Client: The target is the iron-sulfur cluster repair di-iron protein from a Chitinophagaceae bacterium.

Target sequence: MFLNRLDIGSESVLSPTGLCDLIQKDYQPEILSSCKLIEQYFAAHAYINELPSSVSEVVQLLFRKLDDEVKHLFLKESGIVFPYIKKNDHNTKKSTENKVDSKVFDSVQHTHQTIITLTQNIRKLLNNYVVKSSSSKEWKQCVSELFTLESHIFQWIHVEQSLLYPKVTNLKIADLRKHNHKQTFN

Starting minibinder: MSAIARIRLMIIAKGNASPEEVEELLEELSRFPSYETIAFFVELLKKVKNPKIQKIIAKFLKKFLPKMDR

In silico complex, binder last:
């Protein structure tokens, strides 16, 4: 029996180390894979005859920025923030605080908001991922992958904002757990 | 990015301004681009049907979006 990563209740019981591992092993690779497929669809000009020229140019610019922001945050988290979280989860000898610096957390939250905004702008230009039955198979596949990317981004951000970072910051973690399960990303 | 300038751009998107007037207003708004300004340009791009105006909006987004801080 497989637990899928959409089981948010199961993820909420994970330790900070377990949540970092979940993000690095499940969320990050899935998001990066979708980004690579979308890049390939754009390189193959899947938008030709499906969007006005200027609109497709802007969608690609927004996607490029989104891809850059996602990859930069993944590298910062995997290379610096998550190793720090895992070390503190195993070792409370850091005598006074087991916590991610508030400036680091603020930077992560700012990047989350930038990613949400970029994703929402792409969605707007793609008419909420509605495609015509007459659209090419390549365009339908491209739009489907953009929809999948949005879904995975919002799930990943929810895990970070509602599960991981409340456990490793000075915020009121118990209050955040109770309230953040109801958070929406639109 | 004043509320008055944003309202003027919305009025222009309804088809009442020349490409030159649009370019002047977008240039003014682009002096200090933010993601709020980018989202406003995206809304205009979605609403405007004139290809000449669409190209102007895309030009400003192409110039400033890569320069946005992460």
């Amino acid at each position: 029996m497989f637990l899928n990563r959409l089981d948010i209740g199961s993820e909420s019981v994970l330790s900070p180390t377990g949540l970092c591992d979940l993000i690095q092993k499940d969320y990050q690779p899935e998001i990066l894979s979708s980004c690579k497929l979308i890049e390939q669809y754009f390189a193959a000009h899947a938008y030709i005859n499906e969007l006005p020229s200027s609109v497709s140019e802007v969608v690609q610019l927004l996607f490029r920025k989104l891809d850059d922001e996602v990859k930069h945050l993944f590298l910062k988290e995997s290379g610096i923030v998550f190793p720090y979280i895992k070390k503190n989860d195993h070792n409370t000898k850091k005598s006074t605080e087991n916590k991610v610096d508030s400036k680091v957390f603020d930077s992560v939250q700012h990047t989350h908001q930038t990613i949400i905004t970029l994703t929402q702008n792409i969605r707007k230009l793609l008419n909420n991922y509605v495609v015509k039955s007459s659209s090419s198979k390549e365009w339908k596949q491209c739009v489907s992958e953009l929809f999948t990317l949005e879904s995975h981004i919002f799930q990943w951000i929810h895990v970070e904002q509602s599960l991981l970072y409340p456990k490793v910051t000075n915020l009121k973690i118990a209050d955040l757990r109770k309230h953040n399960h109801k958070q929406t990303f639109n | 990015m004043s509320a008055i300038a944003r309202i003027r751009l919305m009025i222009i998107a309804k088809g009442n301004a020349s490409p030159e007037e649009v370019e002047e207003l977008l240039e003014e708004l682009s002096r200090f681009p933010s993601y709020e300004t980018i989202a406003f340009f995206v809304e205009l791009l979605k609403k405007v049907k004139n290809p000449k105006i669409q190209k102007i909006i895309a030009k400003f987004l192409k110039k400033f979006l890569p320069k946005m801080d992460r």

Consultant: All structures and binding effects here come from computation rather than measurement.

Client: The first trial is I38T/L45F/K46L/M68D. Binder Leu45 rests against target Val55, Val58 and Leu125, while binder Lys46 hydrogen-bonds to target Asn127 and the Lys124 backbone. Do we lose affinity?

Consultant: Yes, predicted affinity falls sharply, and no reliable bound arrangement emerges. Phenylalanine may be too bulky for that hydrophobic patch, though the other mutations could contribute. The starting design remains the current lead.

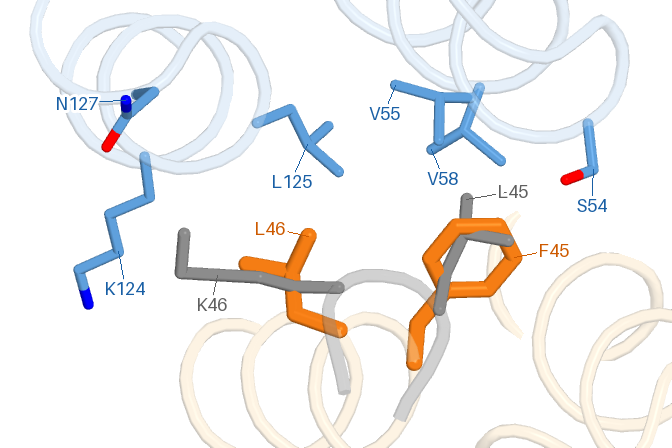
L45F and K46L near target Val55, Val58, Lys124 and Leu125, with old side chains gray, new ones orange and target residues blue. Dashes in these pictures mark polar contacts in a single prediction; a bond that most other predictions lack is treated as absent in the text.

Client: Binder Glu43 forms a salt bridge with target Lys124, and binder Ala58 touches target Ser54. How does E43K/K46Q/K55E/A58E affect the thermodynamic favourability of binding?

Consultant: It drops steeply in the prediction. The salt bridge disappears, and binder Glu58 hydrogen-bonds to target Ser54 but sits beside target Glu57. Repulsion between those acids is a plausible cost.

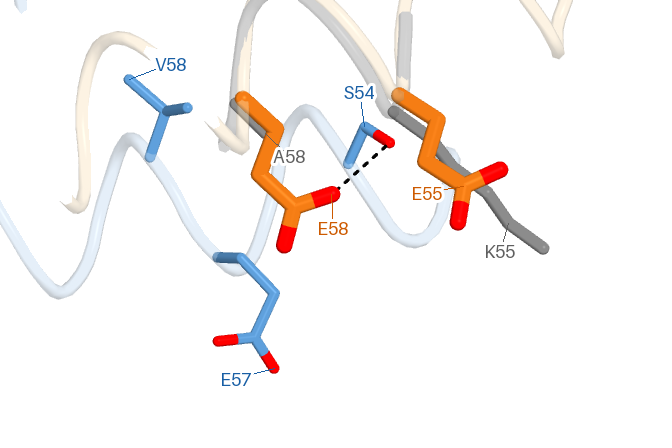
A58E and K55E beside target Ser54, Glu57 and Val58.

Client: Binder Leu65 lies against target Leu61, Leu62 and Lys65, and binder Leu45 occupies its hydrophobic patch. Tell me whether L45F/K55F/L65M/P66I gains or loses affinity.

Consultant: It is predicted to lose a great deal, with no dependable placement on the target. L45F recurs, strengthening the suspicion of crowding without isolating it.

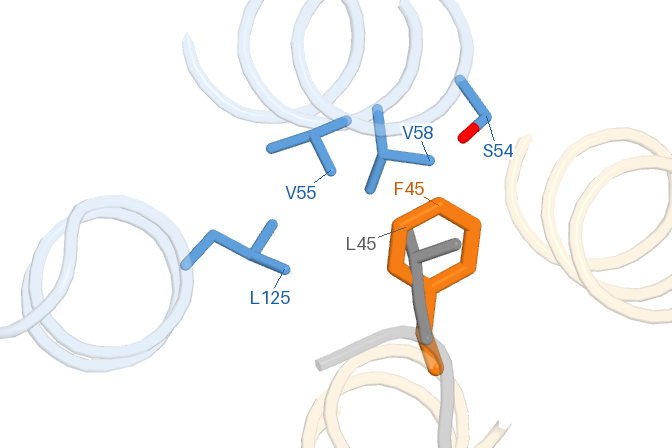
L45F among target Ser54, Val55, Val58 and Leu125.

Client: Binder Tyr35 covers target Thr114, Thr117 and Leu118, binder Ala39 grazes target Asn121, and binder Lys62 pairs with target Glu57. Hypothetically, would S2F/Y35I/A39N/K62R make binding worse or better?

Consultant: Better, as modelled. Binder Ile35 settles against target Gln113, Thr114 and Thr117, and binder Asn39 hydrogen-bonds to target Asn121. Binder Arg62 keeps the salt bridge, although binder Glu43 loses its own. The amide pairing and compact isoleucine may both help, while binder Phe2 makes no lasting contact. All four mutations enter the current lead.

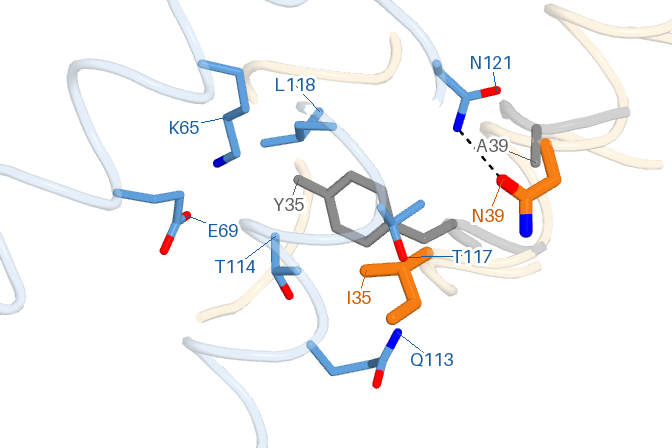
Y35I and A39N facing target Gln113, Thr114, Thr117 and Asn121.

Client: Binder Lys46 now touches target Lys124 and Leu125, still bonding to the former's backbone, and binder Leu61 meets target Val58. How would E43D/K46L/Q54K/L61I change the interaction?

Consultant: It likely wouldn't, by the prediction. Binder Leu46 keeps both neighbours without the hydrogen bond, binder Ile61 still meets target Val58, and binder Asp43 forms a salt bridge with target Lys124. Gains and losses may cancel, and the current lead stays.

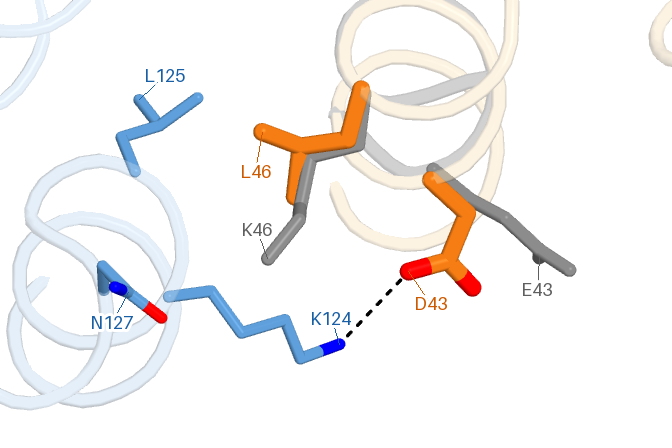
K46L and E43D near target Lys124, Leu125 and Asn127.

Client: Binder Ile38 only brushes target Leu62, Leu118 and Asn121, as binder Gln54 does target Pro52 and Ser54. If we make P19L/I38L/K46L/Q54K, do we lose affinity?

Consultant: No, predicted affinity is about level. Binder Leu38 reaches target Leu118, binder Leu46 target Leu125, and binder Lys54 target Ser54, but binder Leu45 slips off target Val55. The hydrogen bond from binder position 46 again looks dispensable. Nothing is carried forward.

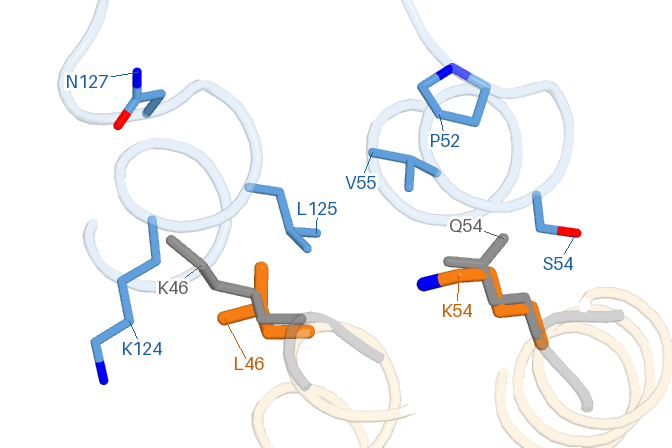
K46L and Q54K with target Pro52, Ser54, Lys124 and Leu125.

Client: Binder Leu45 and Leu61 share target Val58, and binder Arg70 forms a salt bridge with target Glu69. What does I38L/L45A/L61T/R70Q do to the favourability of binding?

Consultant: Computed favourability goes far down. Binder Ala45 scarcely reaches target Val55 and Val58, binder Thr61 shifts to target Leu61, and the salt bridge goes. Shrinking one leucine and making another polar probably leaves the hydrophobic patch poorly covered.

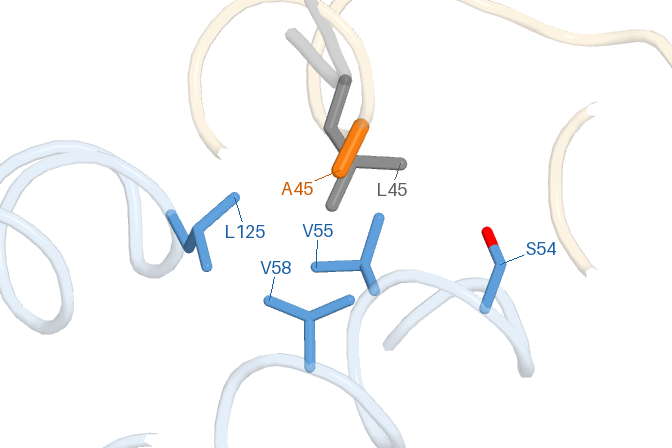
L45A opposite target Val55, Val58 and Leu125.

Client: Binder Asn39 bonds to target Asn121, binder Lys46 to the target Lys124 backbone, and binder Leu65 contacts target Leu61 and Leu62. Tell me whether N39Q/K46R/L65R/R70H gains or loses affinity.

Consultant: The prediction is a heavy loss, with no trustworthy complex. My main suspect is L65R, which would put a charge against those leucines and near target Lys65.

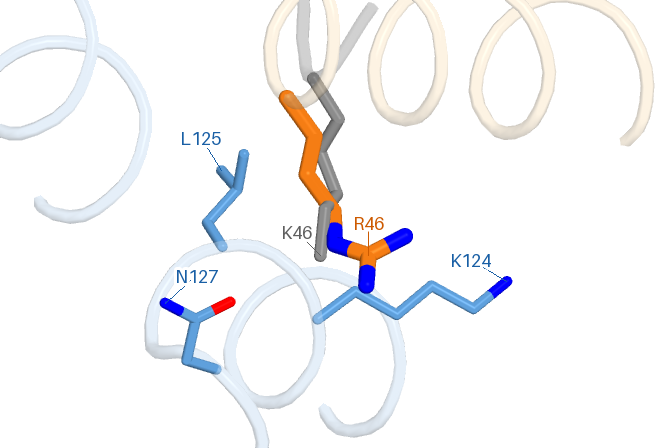
K46R beside target Lys124, Leu125 and Asn127.

Client: Binder Leu45, Leu61 and Leu65 together cover target Val55, Val58, Leu61, Leu62 and Leu125. Would L45E/L61H/L65V/R70Q make binding worse or better?

Consultant: Much worse in the model, which cannot place the binder convincingly. Burying glutamate or histidine against hydrocarbon would strip away water without supplying polar partners, a likely penalty.

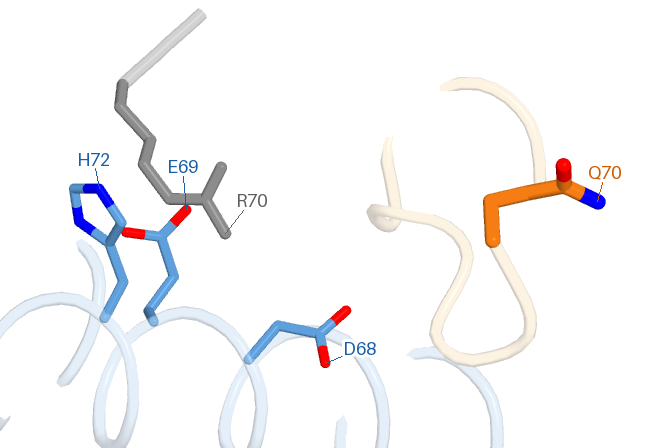
R70Q, laid onto the earlier design's pose, near target Asp68, Glu69 and His72.

Client: Binder Leu61 and Leu65 hold those same contacts, binder Met68 touches target Lys65, and binder Arg70 meets target Glu69 and His72. How would L61I/L65I/M68L/R70Q change the interaction?

Consultant: The expected strength hardly changes, so the current lead stands. Binder Ile61 keeps target Val58, and binder Ile65 touches target Leu61 and Lys65. Similar hydrophobic side chains seem tolerable here. Binder Gln70 lets go of the target, suggesting that R70Q alone does not explain the earlier losses.

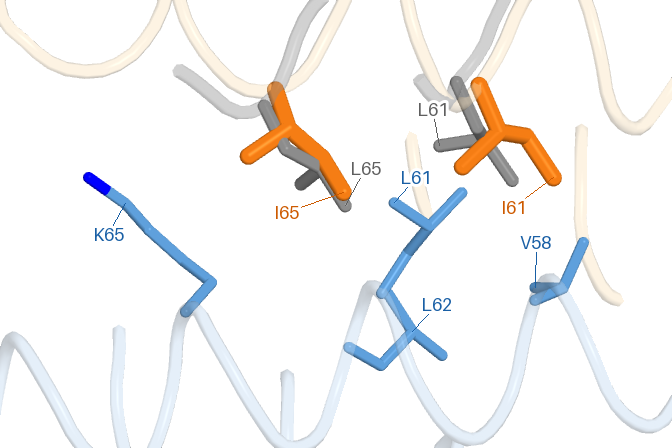
L65I and L61I against target Val58, Leu61, Leu62 and Lys65.

Client: Binder Asn39 hydrogen-bonds to target Asn121, binder Lys55 makes a backbone hydrogen bond with target Ser54, and binder Leu45 sits on target Val55, Val58 and Leu125. With N39A/L45E/K55L/R70H, do we lose affinity?

Consultant: Yes, predicted affinity plunges, and the binding position becomes uncertain. The starting design accommodates alanine at binder position 39, so a charge at 45 is the likelier cause.

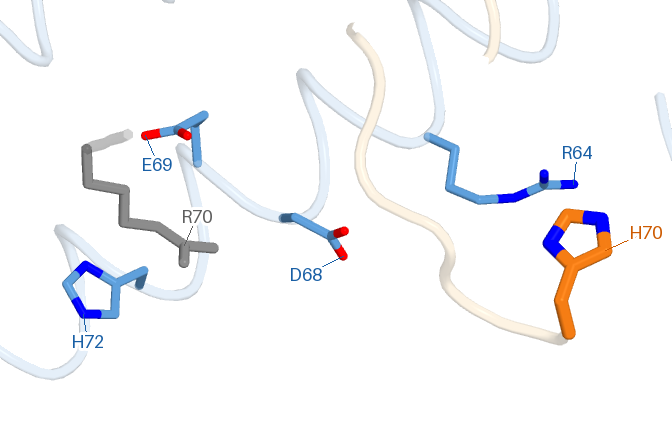
R70H, laid onto the earlier design's pose, near target Arg64, Asp68, Glu69 and His72.

Client: Binder Ser34 has no stable contact, binder Ile38 only light ones, binder Lys46 touches target Lys124 and Leu125, and binder Met68 touches target Lys65. How does S34D/I38L/K46L/M68L affect the favourability of binding?

Consultant: It goes up in the prediction, and this variant becomes the current lead. Binder Leu46 and Leu68 keep those neighbours, Leu38 touches lightly, and Asp34 stays clear. Leucine may suit the hydrocarbon stems of the target's lysines, but the contacts don't explain the gain. I38L and K46L also appear together in a neutral trial, so neither earns individual credit.

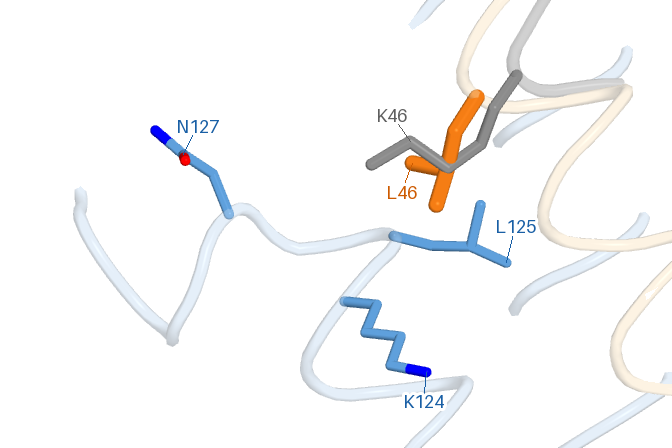
K46L next to target Lys124, Leu125 and Asn127.

Client: Binder Leu46 lies on target Lys124 and Leu125, binder Ala58 skims target Glu57 and Val58, and binder Leu65 contacts target Leu61 and Leu62. Tell me whether L46I/A58T/L65V/P66Q gains or loses affinity.

Consultant: It loses predicted affinity. Binder Ile46 keeps its partners and Thr58 makes firmer contact, but Val65 misses target Leu62. Binder Leu45 also leaves target Val55 and Leu125. Valine may be too short, and these beta-branched residues may unsettle the helices.

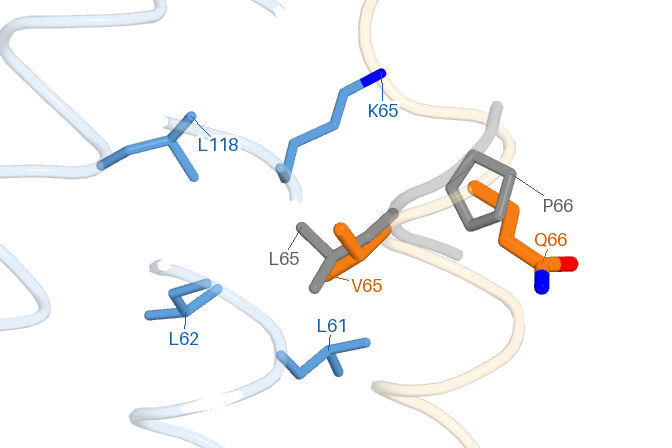
L65V and P66Q near target Leu61, Leu62, Lys65 and Leu118.

Client: Binder Ile35 touches target Gln113, Thr114 and Thr117, and binder Leu45 spans target Val55, Val58 and Leu125. Would I35V/L45Y/A58L/L61I make binding worse or better?

Consultant: Far worse, as computed. Binder Val35 keeps its contacts, but Tyr45 hydrogen-bonds to target Ser54 while abandoning target Val55 and Leu125, and binder Ile61 only grazes target Val58. The new polar contacts apparently cannot replace a close hydrophobic fit.

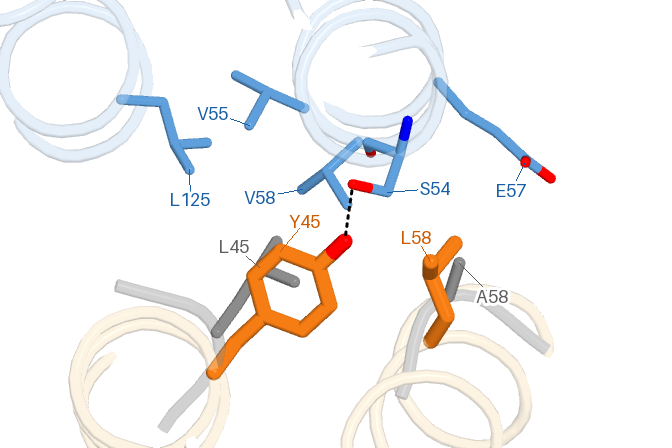
L45Y and A58L with target Ser54, Val55, Glu57, Val58 and Leu125.

Client: Binder Asp34 and Glu36 make no lasting contacts, binder Asn39 bonds to target Asn121, and binder Gln54 brushes target Ser54. How would D34N/E36S/N39Y/Q54T change the interaction?

Consultant: It would greatly weaken the modelled interaction. Binder Tyr39 lies against target Thr117 and Asn121 and bonds to target Gln120 instead, while binder Thr54 bonds to target Ser54. Binder Leu45 loses target Leu125, so the large ring may be nudging its helix out of place.

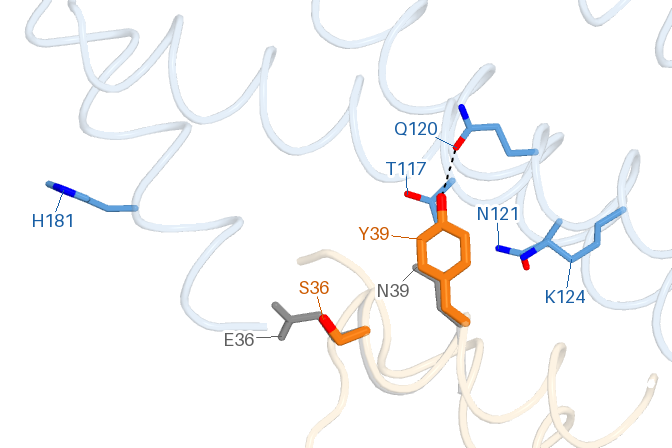
N39Y and E36S near target Thr117, Gln120, Asn121 and Lys124.

Client: Binder Glu36 and Lys47 have no steady partners, while binder Leu65 touches target Leu61 and Leu62 and makes a backbone hydrogen bond with target Lys65. If we make E36K/K47V/Q54K/L65I, do we lose affinity?

Consultant: Yes, predicted affinity falls. Binder Ile65 keeps its neighbours without that bond, and binder Leu45 again loses target Leu125. L65I and Q54K each appear in neutral trials, so the cause is unclear.

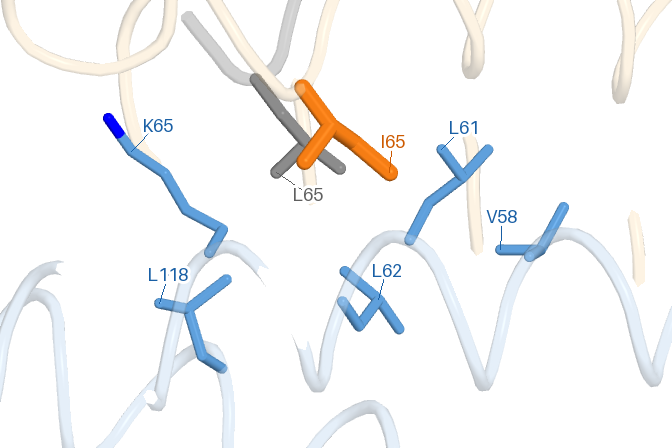
L65I among target Val58, Leu61, Leu62 and Lys65.

Client: Binder Leu68 touches target Lys65, binder Asp69 hydrogen-bonds to target His110 and Thr114, and binder Arg70 now sits near the like-charged target Lys65. How does D34E/L68M/D69E/R70F affect the favourability of binding?

Consultant: It goes down in the model. Binder Met68 moves to target Thr114, and Phe70 finds no partner. Binder Glu69 loses the hydrogen bonds and approaches target Glu69, probably trading attraction for repulsion.

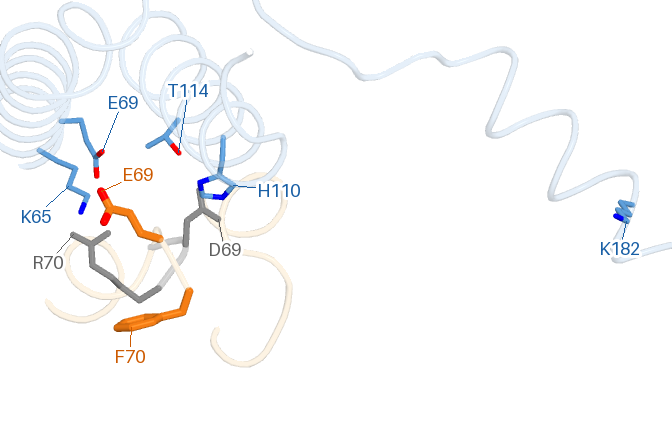
D69E and R70F near target Lys65, Glu69, His110 and Thr114.

Client: Which design comes out best, and what does this target want?

Consultant: The current lead, combining S2F/Y35I/A39N/K62R with S34D/I38L/K46L/M68L, has a confidently modelled interface and is predicted to bind better than the starting design.

Final sequence: MFAIARIRLMIIAKGNASPEEVEELLEELSRFPDIETLNFFVELLLKVKNPKIQKIIAKFLRKFLPKLDR

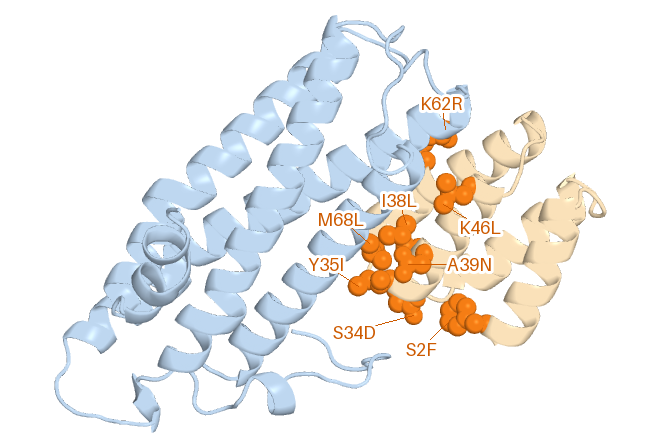
The whole final complex, with the target pale blue, the binder pale orange and side chains that differ from the start as orange spheres.

Consultant: The predictions favor medium-sized aliphatic side chains at the centre, though mutations come in groups and individual roles are inferred. Binder Leu45, on target Val55, Val58 and Leu125, looks least replaceable: every variant with a smaller, aromatic or acidic residue there fares far worse. Binder Val42 adds contact with target Asn121 and Leu125. Binder Leu61 covers target Val58 and Leu65 covers target Leu61 and Leu62, with isoleucine sometimes tolerated at each. Binder Leu46 and Leu68 lie against target Lys124 and Lys65 respectively.

Around that centre, the predictions favor binder Ile35 on target Gln113, Thr114 and Thr117, binder Asn39 bonding to target Asn121, binder Arg62 pairing with target Glu57, and binder Asp69 reaching target His110 and Thr114. They argue against polar or charged residues at binder positions 45, 61 and 65, a bulky ring at 39, and acids brought close to target Glu57 or Glu69.